Side-chain replacements in a nanobody against a DUF7674 domain-containing protein

The surface covered by the nanobody was a largely helical patch of a DUF7674 domain-containing protein from Enterobacterales, where aliphatic and aromatic side chains lay among charged and polar ones. All structures and binding effects described here were predicted by computation, and none was measured.

The target sequence, which may represent one domain of the protein, was: MNKRIQEYVEELASFSDEISAELSTSVEYWKPEYPPVILLFSQLGKAIVRSILNLDENNKRILFQYIEAGMISDNDELAVAVATGLVEALVTATDDNQYLWEIIEKELGEKSKEHALAWKDFGQ

The starting nanobody (VHH) sequence was: QLQLVESGGGLVQAGGSMRLSCAASGSSDTYRMGWHRQAPGKQRELVAAILRFVIVYDDSVKGRFTISRDNTKNTVYLQMNSLKVEDTAVYYCARVSGVYTSEDYWGQGTQVTVSS

Predicted complex (target, then binder):
Amino acid sequence: MNKRIQEYVEELASFSDEISAELSTSVEYWKPEYPPVILLFSQLGKAIVRSILNLDENNKRILFQYIEAGMISDNDELAVAVATGLVEALVTATDDNQYLWEIIEKELGEKSKEHALAWKDFGQ
Amino acid sequence: QLQLVESGGGLVQAGGSMRLSCAASGSSDTYRMGWHRQAPGKQRELVAAILRFVIVYDDSVKGRFTISRDNTKNTVYLQMNSLKVEDTAVYYCARVSGVYTSEDYWGQGTQVTVSS
């Protein structure tokens, strides 16, 4: 896992104990390797959904701007991981919960929302 | 143990400029630093935050305020230009936390008063 992606996920994990625990669990499971990047980002996206109601308004706004920064990153591997791993997991993890989806849709940045809605339209 | 010391506040005329500083010490982790403000009768609100890969501003200050970091001095700055009377508040430096239950990486605050 390249250094840019490691730094990104470590800072992402600082947004909640739930995200931090998910990262630690995945890293420990895959030792001495690192987790497959797309799988890890999917797991972190699911953890975001599990913790979303415990974040205050300011931290939700910052978290979703942080996700948007990953979506538009000049690092292609990071941008793909955020889009196909993390953002698609936000959609999938809320398939059966319209209330949580509405919270997430409201917070998504421009590129993140475009991707999420396109994924949702595929019925995935 | 993280300690935050704000400085730079005071009285300024509308249209003026002011720079706040936040010196952090005793911490191995100064990511997610930011500025908040609390006007009389209002709740504390985010003004700006600086993370490793993103800077966030409240819409009311975008274009007028700039947050920056000097990593060698472990210091975060808030440059405030084109100040308005509604910017009057106590400004707090804080580590921006995902869960505010640890409440407490706040500085003491510095008063900014903008007169017309």
């Amino acid at each position: 896992m390249n250094k840019r992606i490691q730094e990104y996920v470590e800072e992402l994990a600082s947004f909640s104990d739930e995200i931090s625990a998910e990262l630690s669990t995945s890293v420990e499971y895959w030792k001495p390797e690192y987790p497959p990047v797309i799988l890890l980002f999917s797991q972190l996206g699911k953890a975001i959904v599990r913790s979303i109601l415990n974040l205050d308004e300011n931290n939700k706004r910052i978290l979703f701007q942080y996700i948007e920064a990953g979506m538009i990153s000049d690092n292609d591997e990071l941008a793909v991981a955020v889009a196909t791993g993390l953002v698609e997991a936000l959609v999938t993890a809320t398939d059966d919960n319209q209330y949580l989806w509405e919270i997430i849709e409201k917070e998504l940045g421009e590129k993140s929302k475009e991707h999420a809605l396109a994924w949702k339209d595929f019925g995935q | 143990q993280l300690q935050l010391v704000e400085s730079g506040g005071g009285l300024v005329q509308a249209g003026g400029s002011m720079r706040l500083s936040c010196a952090a010490s005793g911490s191995s982790d100064t990511y997610r630093m930011g500025w908040h403000r609390q006007a009389p009768g209002k709740q504390r609100e985010l003004v700006a935050a600086i993370l490793r890969f993103v800077i966030v501003y409240d819409d009311s200050v975008k274009g007028r305020f700039t947050i920056s970091r000097d990593n060698t001095k472990n210091t975060v700055y808030l440059q405030m230009n084109s100040l308005k009377v509604e910017d009057t508040a106590v400004y707090y430096c804080a580590r921006v936390s995902g869960v505010y239950t640890s409440e407490d990486y706040w500085g003491q605050g510095t008063q900014v008063t903008v007169s017309s």

Residues were numbered sequentially along each chain, without an antibody numbering scheme. Each candidate carried one replacement in the binder and was compared with the template, meaning the best design up to that point.

In the Phe53His candidate, binding was predicted to be weaker than in the template. Phe53, in CDR2, had rested against target Arg4, Glu7, Tyr8 and Tyr66, whereas the histidine variant could not be placed on the target with confidence. The smaller, more polar ring was probably a poorer partner for the tyrosines. Phenylalanine was retained.

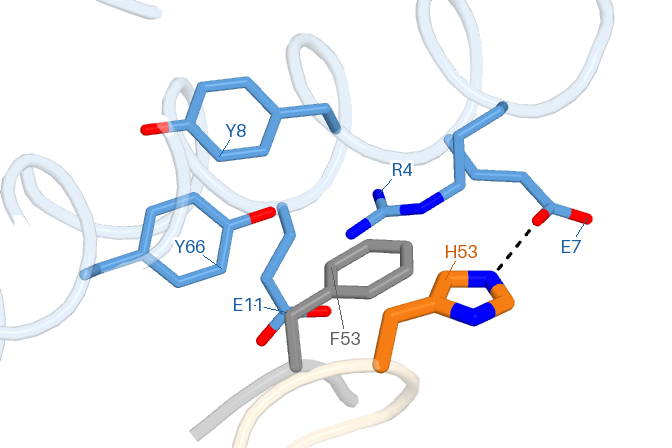
Phe53His, with the old side chain in gray, the new one in orange and target Arg4, Glu7, Tyr8, Glu11 and Tyr66 in blue. Each close-up shows one of several predicted models, with close polar atoms joined by dashes; the description keeps to bonds found in a majority of the models.

As a result of Asp58His, predicted affinity decreased. This CDR2 aspartate had formed a salt bridge with target Arg61, and no reliable complex was obtained with histidine. Loss of the negative charge facing the arginine was the likely cause, and the template kept Asp58.

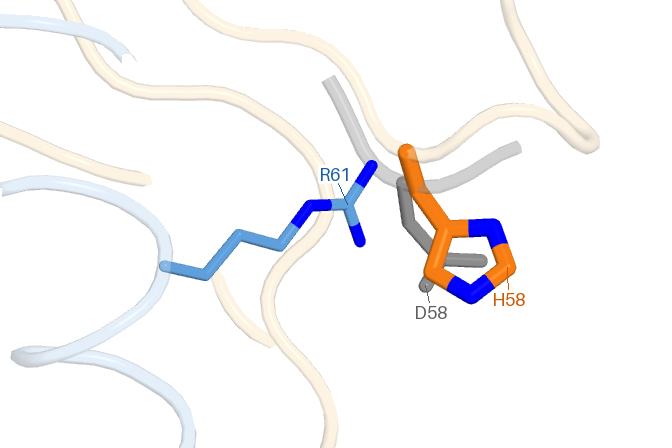
Asp58His beside target Arg61.

The computed effect of Val54Ser on affinity was strongly detrimental. Val54, in CDR2, had lain against Gln65, Tyr66 and Ala69 on a target helix. The serine variant had no dependable binding geometry and was discarded. A hydroxyl in this snug spot may have had to shed water without finding a hydrogen-bond partner in return.

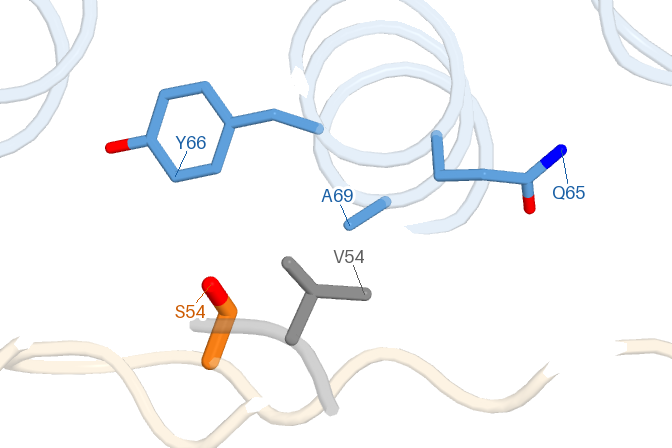
Val54Ser with target Gln65, Tyr66 and Ala69.

With Phe53Gln, the modelled association was weaker than that of the template. Glutamine removed the ring that had met target Arg4, Glu7, Tyr8 and Tyr66, and the position of the binder became uncertain. Together with the histidine result, this suggested that the site preferred a large nonpolar ring to a side chain capable of hydrogen bonding. Phe53 again stayed.

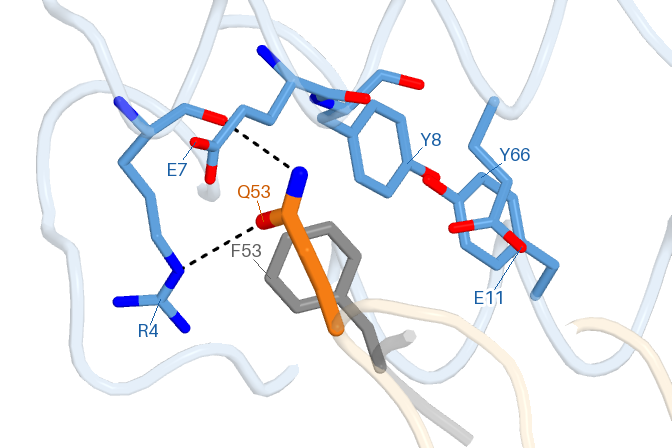
Phe53Gln among target Arg4, Glu7, Tyr8, Glu11 and Tyr66.

Arg32Ile lowered the expected affinity and was not adopted. Arg32, in CDR1, had leaned on target Ser14, but the isoleucine variant gave no trustworthy arrangement from which to read new contacts. Isoleucine is shorter than arginine and branches next to the backbone, so it may have lacked the necessary reach or flexibility.

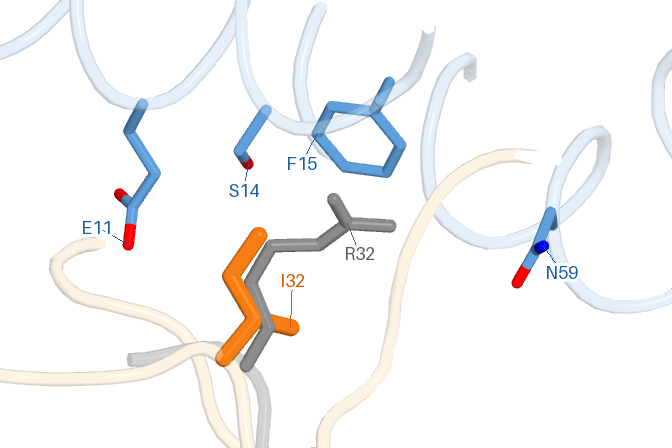
Arg32Ile near target Glu11, Ser14, Phe15 and Asn59.

The predicted effect of Val54Ala was beneficial, and this candidate became the template. Where valine had touched target Gln65, Tyr66 and Ala69, alanine touched only Tyr66, so the contacts alone did not explain the gain. Because alanine and serine are close in size, their contrasting outcomes pointed to polarity, more than lost bulk, as the difficulty with serine.

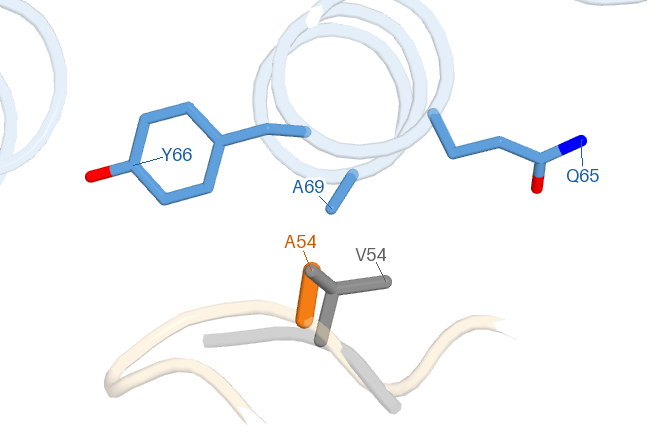
Val54Ala with target Gln65, Tyr66 and Ala69.

The Tyr31Asn candidate was computed to bind less tightly than the new template and was set aside. Both tyrosine and asparagine at this CDR1 position only grazed target Glu11, but binder Leu51 lost its packing against that glutamate. The tyrosine may therefore have contributed indirectly, by supporting the arrangement of the neighbouring loop.

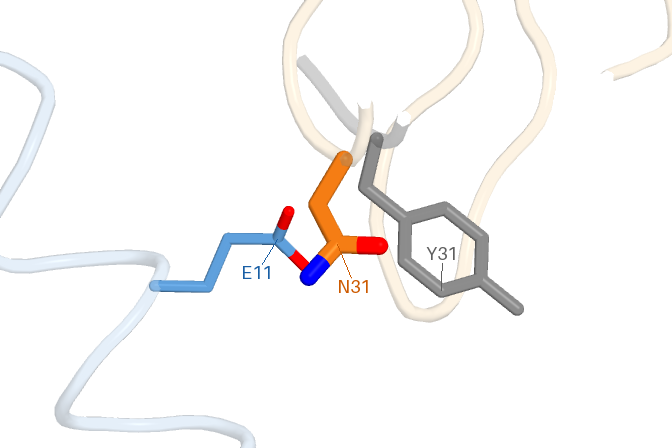
Tyr31Asn beside target Glu11.

Following Thr30Ile, predicted affinity fell sharply. Thr30, in CDR1, had made no persistent contact with the target, yet the isoleucine variant could not be positioned reliably. The interface contacts offered no explanation, although an effect on the shape of the loop was conceivable. Threonine was kept.

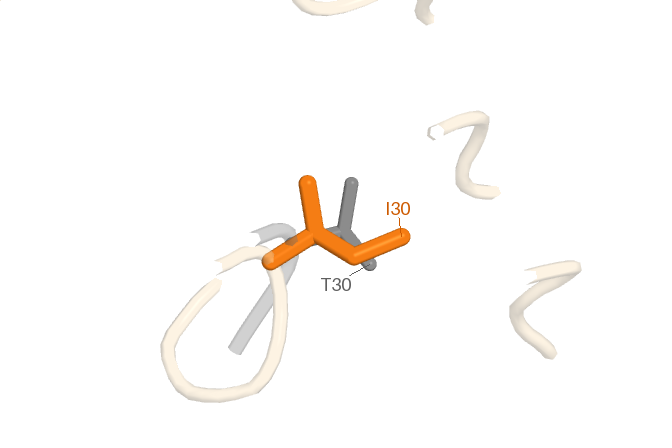
Thr30Ile, with no target residue near enough to be drawn.

The modelled effect of Gly98Asn was detrimental, leaving the template unchanged. Gly98, in CDR3, had formed a backbone-to-backbone hydrogen bond with target Phe15, whereas asparagine merely brushed Ser14. Binder Arg32 gained a salt bridge with target Glu11 but left Ser14, and Glu11 lost both its packing with binder Leu51 and its backbone hydrogen bond with binder Arg52. The new salt bridge apparently did not offset this wider rearrangement.

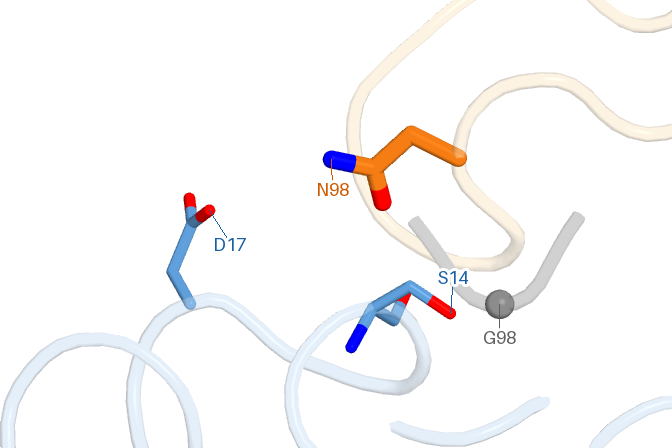
Gly98Asn with target Ser14 and Asp17, the old binder being laid onto the new pose.

In the Gly98His candidate, predicted binding was weaker than in the template, and glycine remained. Histidine likewise exchanged the backbone bond with target Phe15 for a marginal contact with Ser14, and the adjacent binder Ser97 lost its backbone hydrogen bond to target Asn59. A side chain at position 98 seemed to hinder the close approach of the CDR3 main chain.

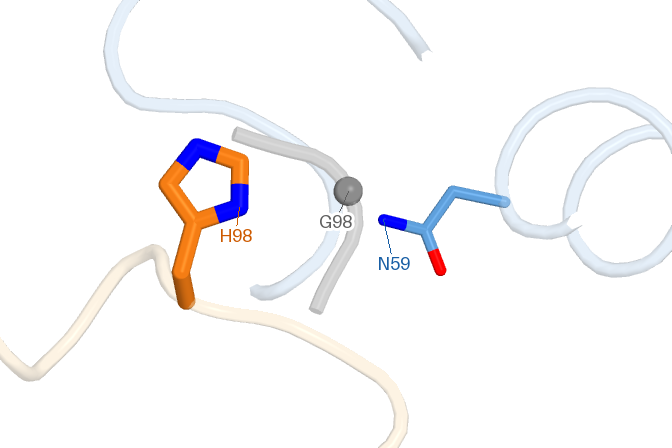
Gly98His with target Asn59, the old binder being superimposed on the new pose.

As a result of Arg32Met, computed affinity increased, and the replacement joined Val54Ala in the template. Arginine, which by this stage lay against target Glu11 and Ser14, gave way to a methionine that met Glu11 and Phe15. A flexible, unbranched, nonpolar side chain suits an aromatic neighbour such as Phe15. The earlier isoleucine result, although obtained on a different template, suggested that hydrophobicity without this shape was insufficient.

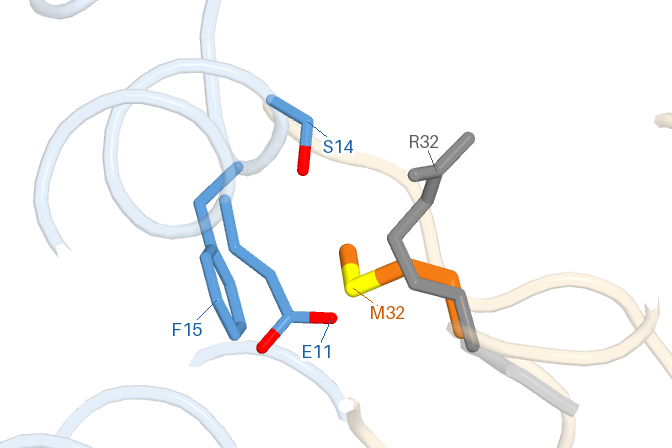
Arg32Met with target Glu11, Ser14 and Phe15.

The expected effect of Leu51Asn on affinity was severely detrimental. Leu51, in CDR2, had nestled among target Glu11, Phe15, Ile62 and Tyr66, bridging separate helical stretches. No credible complex emerged with asparagine, probably because a shorter, polar amide could not cover this mostly hydrophobic centre. Leucine was retained.

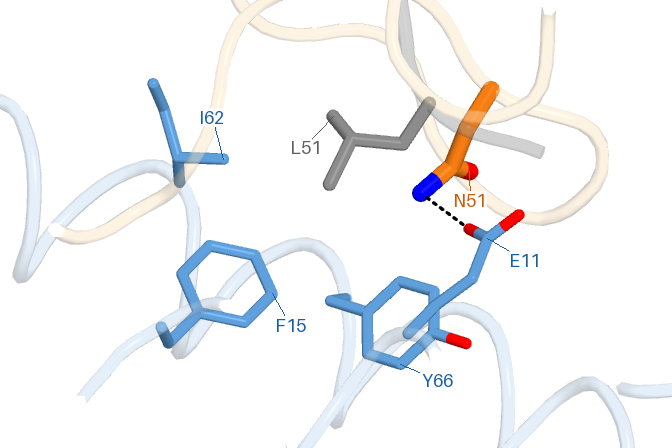
Leu51Asn among target Glu11, Phe15, Ile62 and Tyr66.

With Val96Tyr, binding was predicted to be far weaker than in the template. Val96, in CDR3, had sat against target Ile62, and the placement of the tyrosine variant was unresolved. Other binder side chains, including Leu46, Leu51 and Val56, already surrounded that isoleucine, so there may have been no room for a phenolic ring. The candidate was dropped.

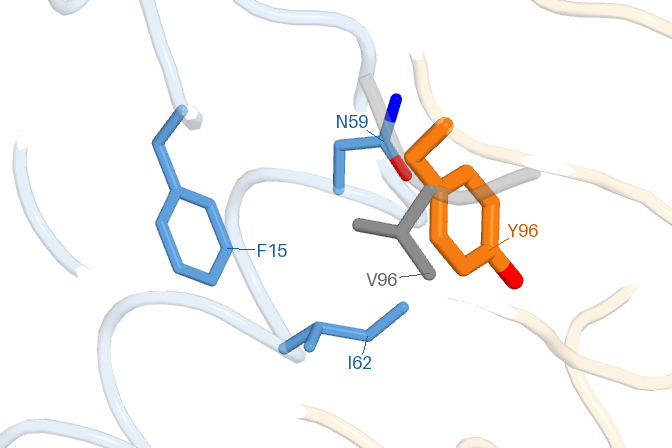
Val96Tyr laid onto the earlier design's pose, with target Phe15, Asn59 and Ile62.

Ser97Gly raised the predicted affinity greatly and was carried forward with Arg32Met and Val54Ala. Glycine preserved the backbone hydrogen bond from this CDR3 position to target Asn59, and the new contacts arose elsewhere. Binder Gly98 and Val99 gained backbone-to-backbone hydrogen bonds with target Ser14, while binder Phe53 reached target Leu78. Glycine permits backbone angles that are unfavorable for other residues, which plausibly let the loop settle more closely onto the target.

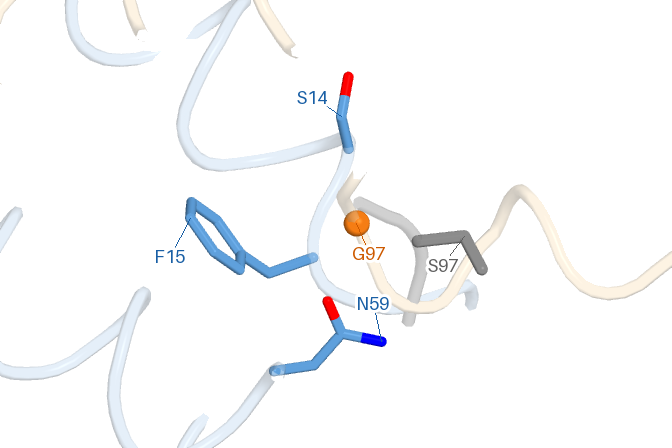
Ser97Gly with target Ser14, Phe15 and Asn59.

For Ala54Val, essentially no effect on affinity was predicted, and the template kept alanine. The restored valine extended beyond target Tyr66 to Gln65 and Ala69, and the packing of binder Arg52 shifted from target Glu7 to Glu11. Meanwhile, binder Ala49 parted from target Ile62, and binder Phe53 lost a backbone hydrogen bond to Glu11. Gains and losses may have cancelled, implying that the earlier advantage of alanine depended on the rest of the binder.

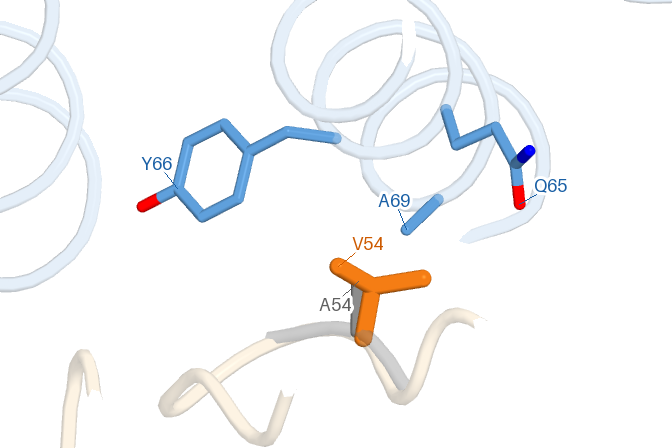
Ala54Val with target Gln65, Tyr66 and Ala69.

In the Gly98Met candidate, modelled binding was weaker than in the template, so the replacement was not kept. Methionine found side-chain contacts with target Ser16 and Leu55 but gave up the backbone bonds with Ser14 and Phe15. Binder Val99 also lost its hydrogen bond and packing with target Ser14, and binder Phe53 no longer reached target Leu78. As with asparagine and histidine, the added side chain appeared to be worth less than the backbone pairing it displaced.

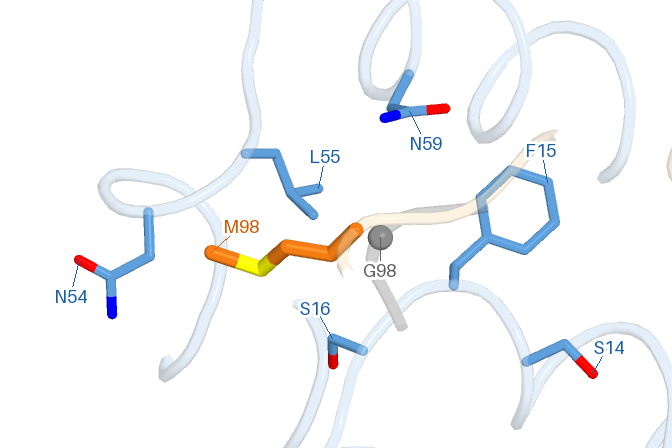
Gly98Met with target Ser14, Phe15, Ser16, Asn54, Leu55 and Asn59.

The best design overall combined Arg32Met, Val54Ala and Ser97Gly. Its interface was modelled with confidence, and its predicted binding was far better than that of the starting nanobody.

Its sequence was: QLQLVESGGGLVQAGGSMRLSCAASGSSDTYMMGWHRQAPGKQRELVAAILRFAIVYDDSVKGRFTISRDNTKNTVYLQMNSLKVEDTAVYYCARVGGVYTSEDYWGQGTQVTVSS

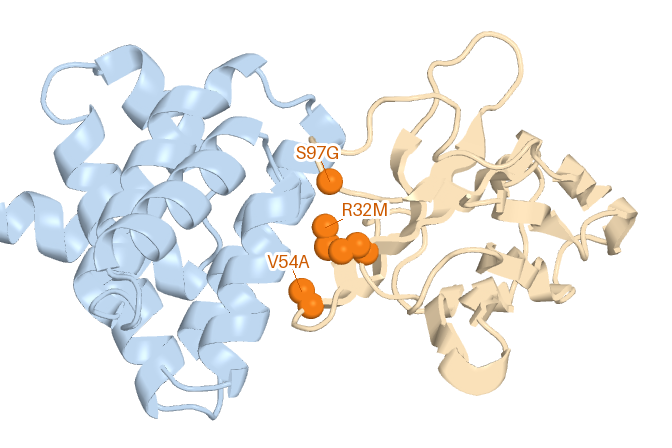
The whole final complex, with the target in pale blue, the binder in pale orange and the side chains that differ from the start as orange spheres.

Taken together, the predictions favored a binder that covered target Phe15, Ile62 and Tyr66 with well-fitted nonpolar side chains. On the binder, this meant a central leucine at position 51, a phenyl ring at 53 against the target tyrosines, a flexible methionine at 32 and a compact valine at 96. Position 54 called for a small nonpolar residue, with alanine and valine comparable in the final background. Around this core, the predictions favored an acidic residue at 58 opposite target Arg61, and glycines at 97 and 98, with which the CDR3 backbone, including Val99, hydrogen-bonded to target Ser14, Phe15 and Asn59.

The predictions argued against polar replacements at binder positions 51, 53 and 54, loss of the charge at 58, branching near the backbone at 32, a bulky ring at 96 and added side chains at 98. They also favored keeping Thr30 and Tyr31, even though these residues made little or no contact with the target.